Q: How can a small helical binder grip a surface where greasy side chains sit among charged ones, many of them on loops? The target is a phage protein: MSEYIDLLISGNDLVLDPARQPLLVSDRASIAQDIAHMIRESGLLVTLVAERDRMRQRDCIQQMELLVEADERLVPGTAEINQVSPGQYLVTATTVKFGRVEVNL

The starting design is a 72-residue minibinder: QIYRLHRLLKEHLKVIHRGQHDPDYHPATALLRFIITDLRRLKVEFGKLGLTNYVEVIEQLVRQAKQLIKNN

Here is the predicted structure of the unmutated complex.
């Protein structure tokens, strides 16, 4: 039985099927969606992508890591944010119950 | 913030979904009444943001919570 049930989000609103029932996500997918949603609403990603100063970029990444580390469903100390290409960042963390999660920002 | 509203909605979803699908779980009527009240508050907030699919899903959850009360 899925322990973490959530409603699938696309853009800012929920996704419905043709019968107008909400699509669901569970477990790792639910946690990944929460992380992406939290970071996008923080505004830190927009700030990071626009920032040219290396010190300020690092500060933004640290702030994003602190947001992710607040999630009790993650193993402490496992959240990392890495640049995978210009303007593209990946969050990785280990969940307590469901293994590793990767979130493309 | 949509994220904070969504998290509250998710907690109510978990209770209602479990009440519908777990034969050993019977959420108390008082809890379900609180959930309905809070869902109606959340419906207003998502409506202010123009998020109509959230509003529609909340209406569905209110009906489901009311059905669980009737089954108690």

A: It has to cover nonpolar surface while compensating any polar groups that lose contact with water. All structures and binding effects here are computed predictions, not laboratory measurements. Each variant edits the working design, the best binder so far, and replaces it only by ranking higher.

Q: Is tyrosine 54 to glutamate a predicted gain, a loss, or neutral for binding?

A: A large loss. Tyr54, on binder helix 3, rests against target Asp13 and Leu14, and the variant has no reliable bound arrangement. Losing the ring or bringing an acid near Asp13 may be costly in this particular sequence.

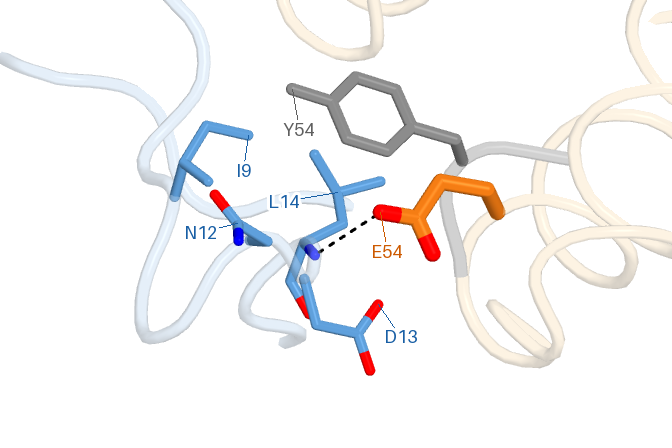
Tyrosine 54 to glutamate, with the old side chain gray, the new one orange, and target Asn12, Asp13 and Leu14 blue. Throughout, dashed lines are the polar contacts of just the one model drawn; the text counts only contacts that most of the models share.

Q: After lysine 10 to arginine, how does the binder compare with the working design?

A: It is predicted to bind better, and the edit stays. On helix 1, both side chains form salt bridges with target Asp6 and Asp34. Arginine's broader charged group may span the two acids more comfortably.

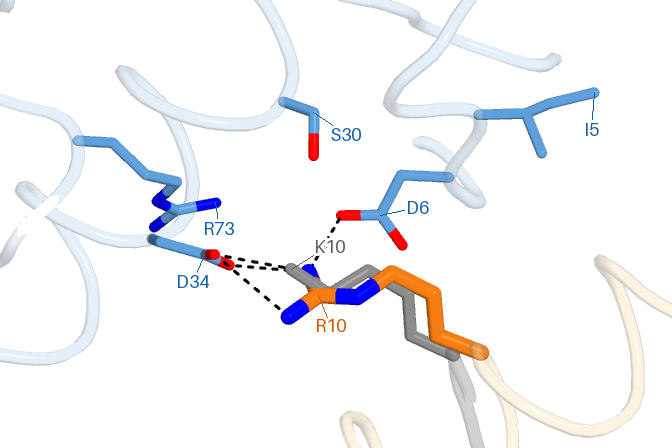
Lysine 10 to arginine, with target Asp6, Asp34 and Arg73.

Q: Is the modelled effect of leucine 13 to phenylalanine on affinity positive, negative, or null?

A: Positive, so it is carried forward. Leu13 touches target Asp6 and Leu7, whereas Phe13 reaches Ile5, Leu7 and Leu24. The larger ring probably covers this hydrophobic patch more fully.

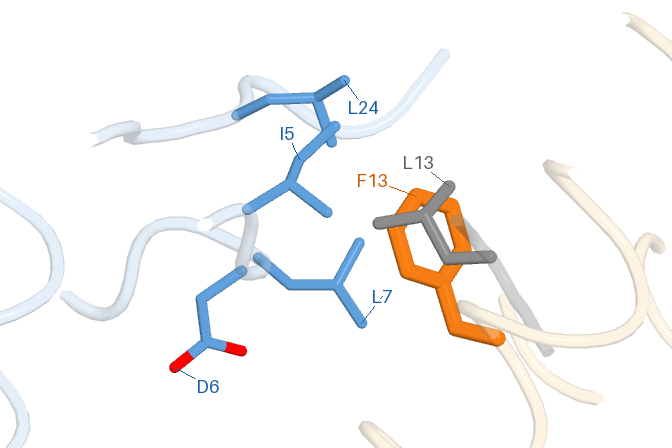
Leucine 13 to phenylalanine, with target Ile5, Leu7 and Leu24.

Q: How would you label histidine 6 to tryptophan, phenylalanine 13 to tyrosine and glutamate 56 to aspartate together?

A: A large predicted loss, with no convincing complex. In the working design, His6 hydrogen-bonds to target Asp6, Phe13 covers the hydrophobic patch, and Glu56 pairs with target Arg20. Added bulk, a hydroxyl or shorter reach could each be responsible.

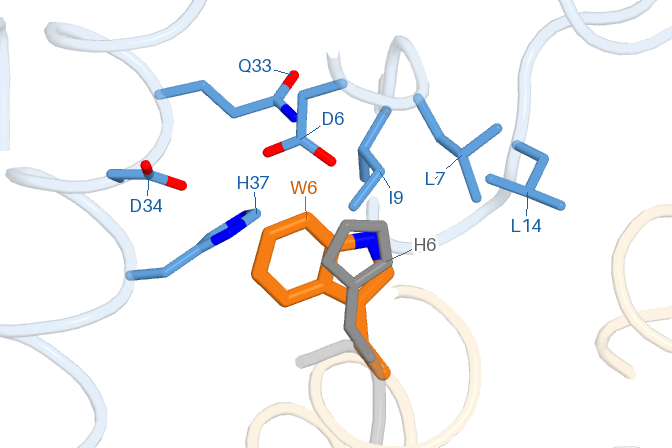
Histidine 6 to tryptophan, with target Asp6, Ile9 and His37.

Q: How does asparagine 53 to lysine compare?

A: It is expected to bind worse. Lys53 gains a salt bridge with target Asp13 but gives up asparagine's hydrogen bond to the target's Leu14 backbone, which seems the more valuable interaction.

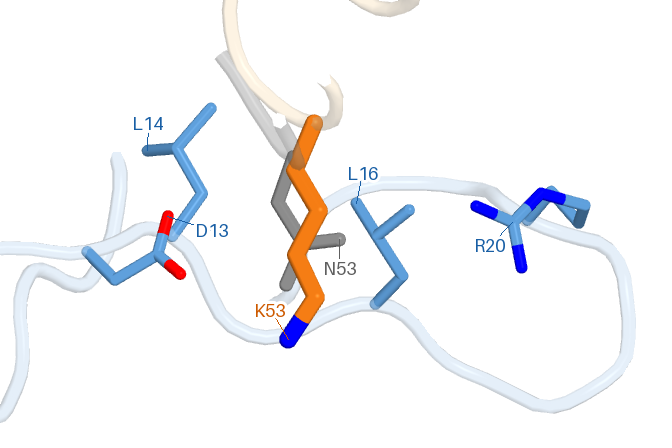
Asparagine 53 to lysine, with target Asp13, Leu14 and Leu16.

Q: What is the effect of arginine 4 to lysine, leucine 51 to phenylalanine and glutamine 60 to serine?

A: Strongly negative for computed affinity. Lys4 makes closer contact with target Glu41, but Phe51 only grazes target Asn12 and Asp13, and Ser60 loses the hydrogen bond to the target's Arg20 backbone. No single edit can be blamed.

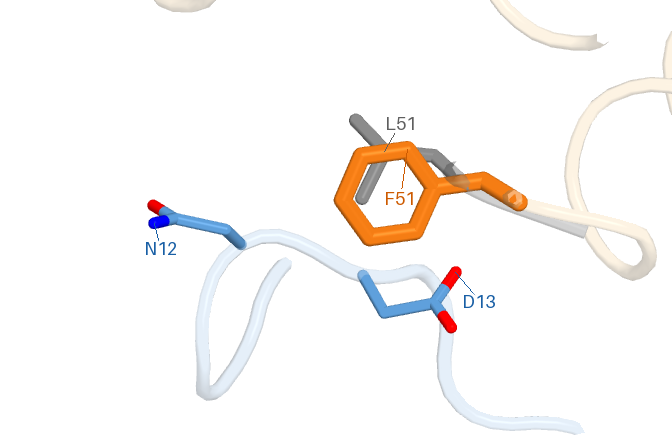
Leucine 51 to phenylalanine, with target Asn12 and Asp13.

Q: Gain, loss, or neutral for glutamine 1 to serine, histidine 17 to tyrosine and tyrosine 54 to glutamate?

A: A large predicted gain, and all three join the working design. Ser1, like glutamine, hardly meets the target. Tyr17 settles against target Ile5, and Glu54 hydrogen-bonds to the target's Leu14 backbone despite the nearby negative charge of Asp13. Binder Arg7 also gains contact with target Glu41. Glu54 alone fares badly in the starting design, so its effect appears to depend on the surrounding sequence, and the credit here cannot be divided.

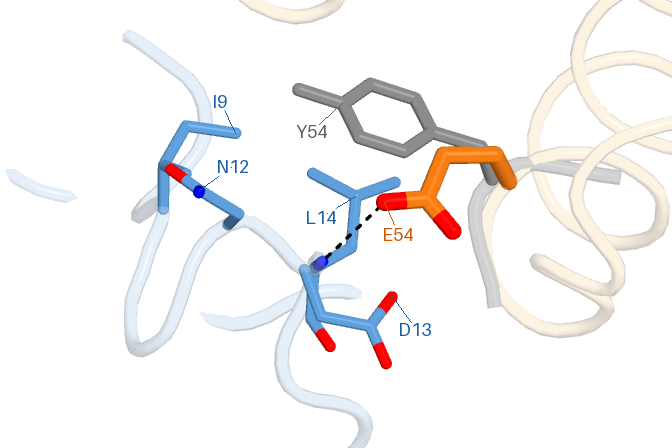
Tyrosine 54 to glutamate, with target Asn12, Asp13 and Leu14.

Q: How does the binder fare after leucine 51 to alanine?

A: Predicted binding is worse. Leu51, in a binder loop, only brushes target Asn12 and Asp13, and alanine makes no lasting contact. So faint a contact hardly explains the result.

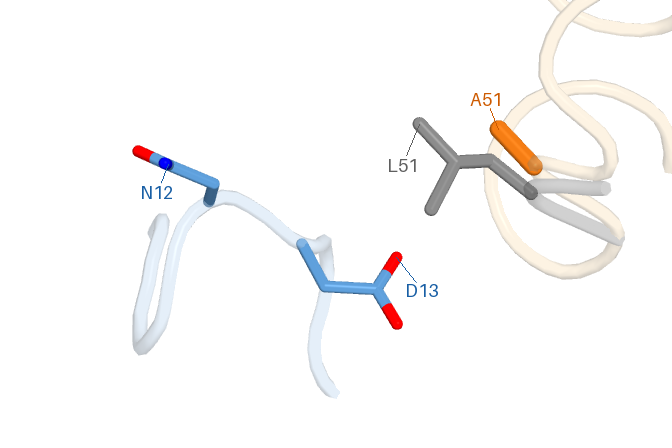
Leucine 51 to alanine, with target Asn12 and Asp13.

Q: Which way does affinity move with histidine 12 to aspartate, tyrosine 25 to phenylalanine and leucine 51 to lysine?

A: Sharply down in the prediction, which gives no dependable placement of the binder. His12 and Tyr25 have no consistent target contacts and Leu51 is marginal, so the interface offers no clear cause.

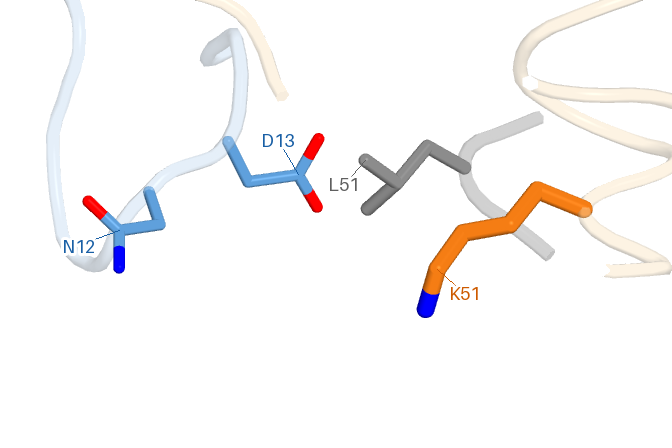
Leucine 51 to lysine, overlaid on the working design's pose, with target Asn12 and Asp13.

Q: What label does glutamate 54 to phenylalanine get?

A: A predicted loss. The ring lies against target Asn12, Asp13 and Leu14 but cannot make glutamate's hydrogen bond to the Leu14 backbone. In this background, that bond may outweigh relief from charge repulsion.

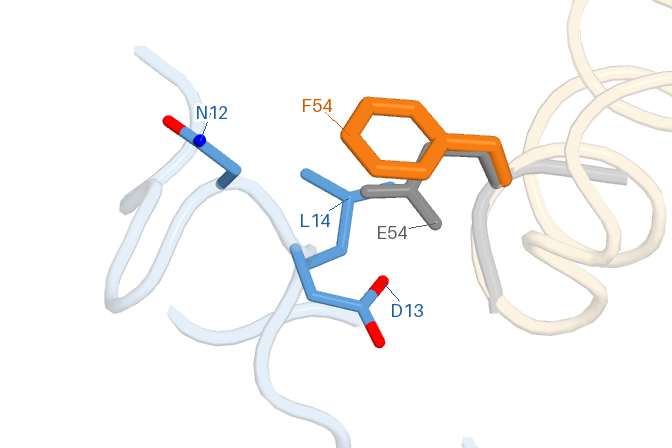
Glutamate 54 to phenylalanine, with target Asn12, Asp13 and Leu14.

Q: How does glutamine 60 to aspartate compare with the working design?

A: It is modelled to bind far worse. Gln60 hydrogen-bonds to the target's Arg20 backbone, while Asp60 merely skims target Gln21. Aspartate is shorter and lacks an amide donor, which probably accounts for the drop.

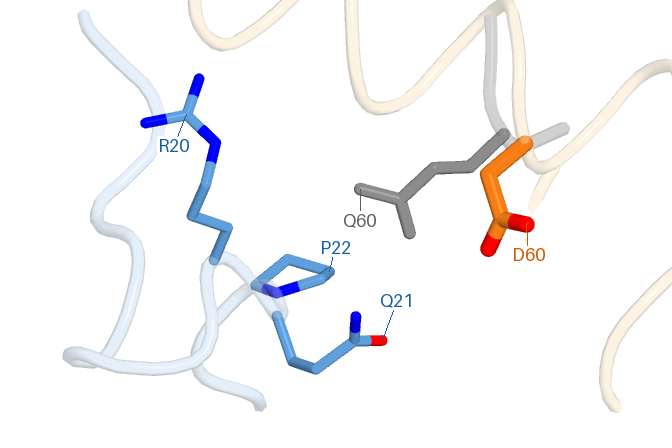
Glutamine 60 to aspartate, with target Arg20, Gln21 and Pro22.

Q: Positive, negative, or null for arginine 10 to serine, tyrosine 17 to aspartate and glutamate 54 to valine?

A: Strongly negative, with no trustworthy complex predicted. The edits remove the side chains that bridge target Asp6 and Asp34, cover Ile5 and bond to the Leu14 backbone. Their separate costs are unknown.

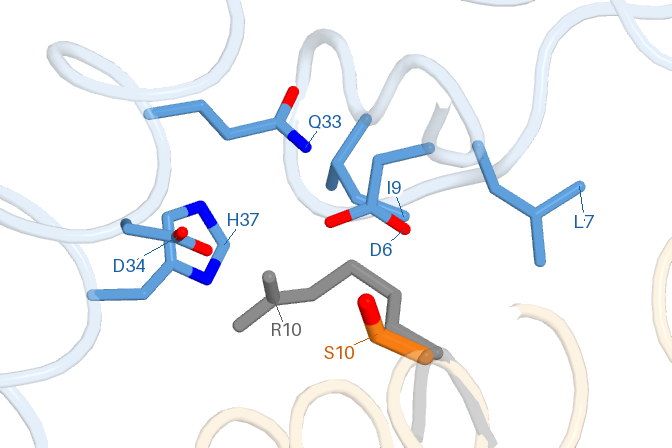
Arginine 10 to serine, overlaid on the working design's pose, with target Asp6 and Asp34.

Q: Is arginine 7 to asparagine a gain, a loss, or neutral?

A: A large computed loss. Arg7 forms a salt bridge with target Glu41, whereas the short, neutral asparagine finds no steady partner. Length and positive charge both plausibly matter.

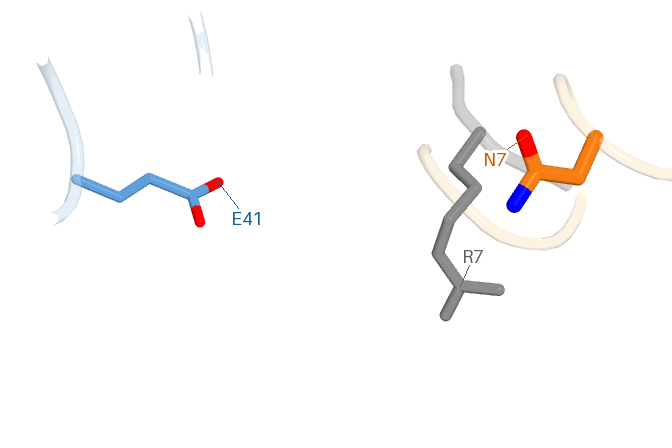
Arginine 7 to asparagine, with target Glu41.

Q: How does the binder compare after serine 1 to asparagine, leucine 51 to lysine and alanine 65 to valine?

A: It is predicted to bind comparably, so the edits are not kept. Asn1 and Lys51 hydrogen-bond to the target backbone at Glu41 and Asn12, respectively, and position 65 stays off the interface. These bonds may do little more than replace ones to water, or the edits may offset each other.

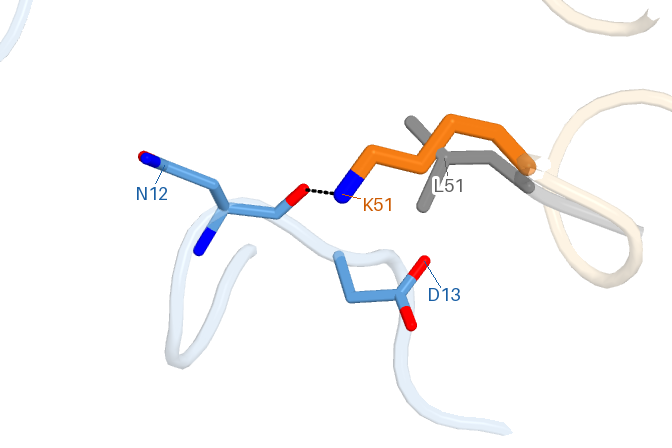
Leucine 51 to lysine, with target Asn12 and Asp13.

Q: What does asparagine 53 to tryptophan do to affinity?

A: The expected effect is strongly negative. Trp53 spreads over target Leu14, Val15 and Leu16 but forfeits hydrogen bonds to the Leu14 backbone and Arg20. As with lysine, the new contacts seem a poor trade for the small amide.

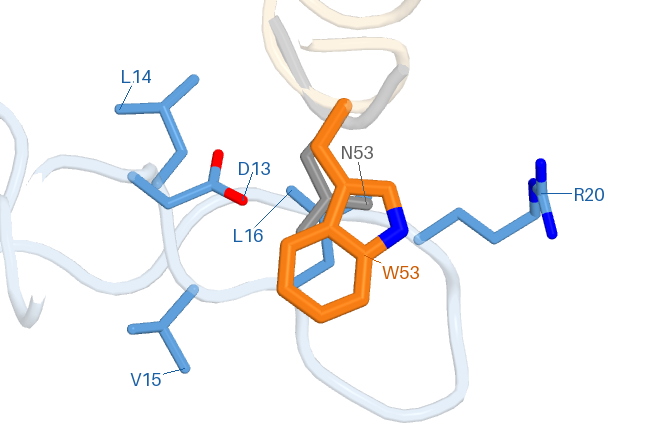
Asparagine 53 to tryptophan, with target Leu14, Val15, Leu16 and Arg20.

Q: How would you label glutamate 56 to glutamine?

A: Neutral for predicted binding, so Glu56 stays. Its salt bridge with target Arg20 gives way to hydrogen bonds with that residue's side chain and backbone, while binder Asn53 loses its bond to Arg20. The exchanges appear to balance.

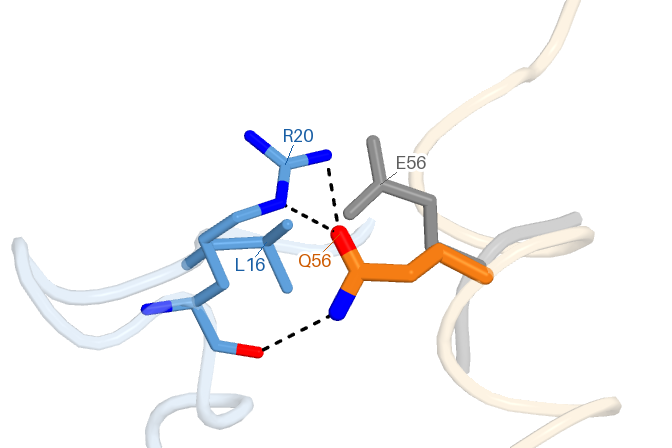
Glutamate 56 to glutamine, with target Leu16 and Arg20.

Q: How does the variant with arginine 4 to lysine, phenylalanine 13 to tyrosine and glutamine 60 to methionine compare?

A: It is predicted to bind far worse. Lys4 scarcely reaches target Glu41, Tyr13 loses contact with target Ile5 and Asp6, and Met60 leans on target Pro22 instead of bonding to the Arg20 backbone. Any of these could contribute.

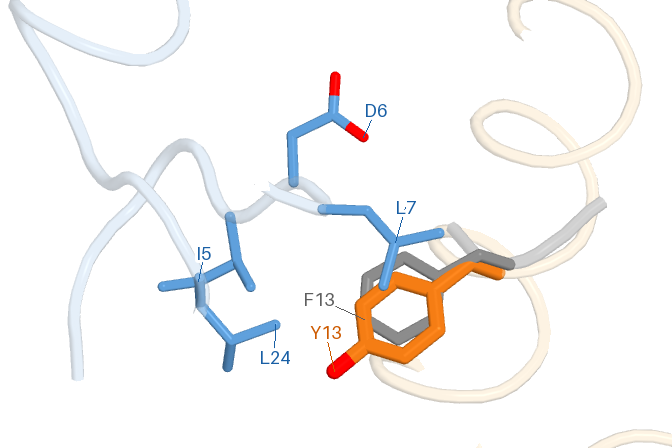
Phenylalanine 13 to tyrosine, with target Ile5, Asp6, Leu7 and Leu24.

Q: Which design ranks highest overall?

A: The one combining glutamine 1 to serine, lysine 10 to arginine, leucine 13 to phenylalanine, histidine 17 to tyrosine and tyrosine 54 to glutamate. It is predicted to bind far better than the start, with a confidently modelled interface. Its sequence is: SIYRLHRLLREHFKVIYRGQHDPDYHPATALLRFIITDLRRLKVEFGKLGLTNEVEVIEQLVRQAKQLIKNN

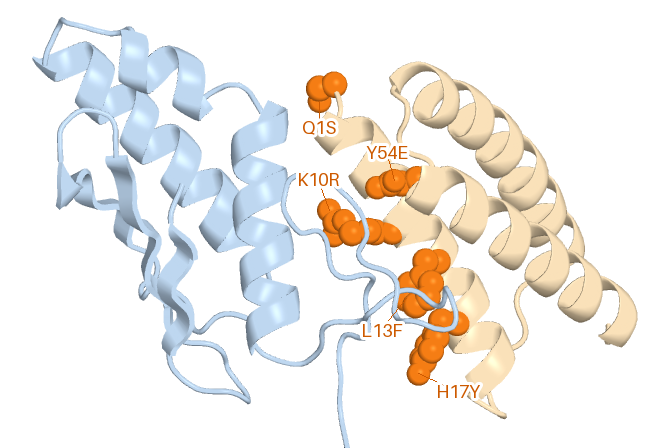
The final complex, with the target pale blue, the binder pale orange, and side chains that differ from the start as orange spheres.

Q: What does this target want from a binder?

A: On binder helix 1, the predictions favor long, positive side chains facing the target's acids: Arg7 toward Glu41, and Arg10 toward Asp6 and Asp34. They also favor Phe13 over the patch of target Ile5, Leu7 and Leu24. Tyr17 borders that patch, though its own contribution is not isolated.

On helix 3, they favor side chains that hydrogen-bond to the target's loop backbone: Asn53 to Leu14, Gln60 to Arg20 and, depending on the surrounding sequence, Glu54 to Leu14. Binder position 56 accepts glutamate or glutamine.

The predictions argue against shrinking binder Arg7 or Leu51, and against trading the backbone bonds of Asn53 and Gln60 for bulk or charge. Tyrosine at binder position 13 is also suspect, but it appears only alongside other edits.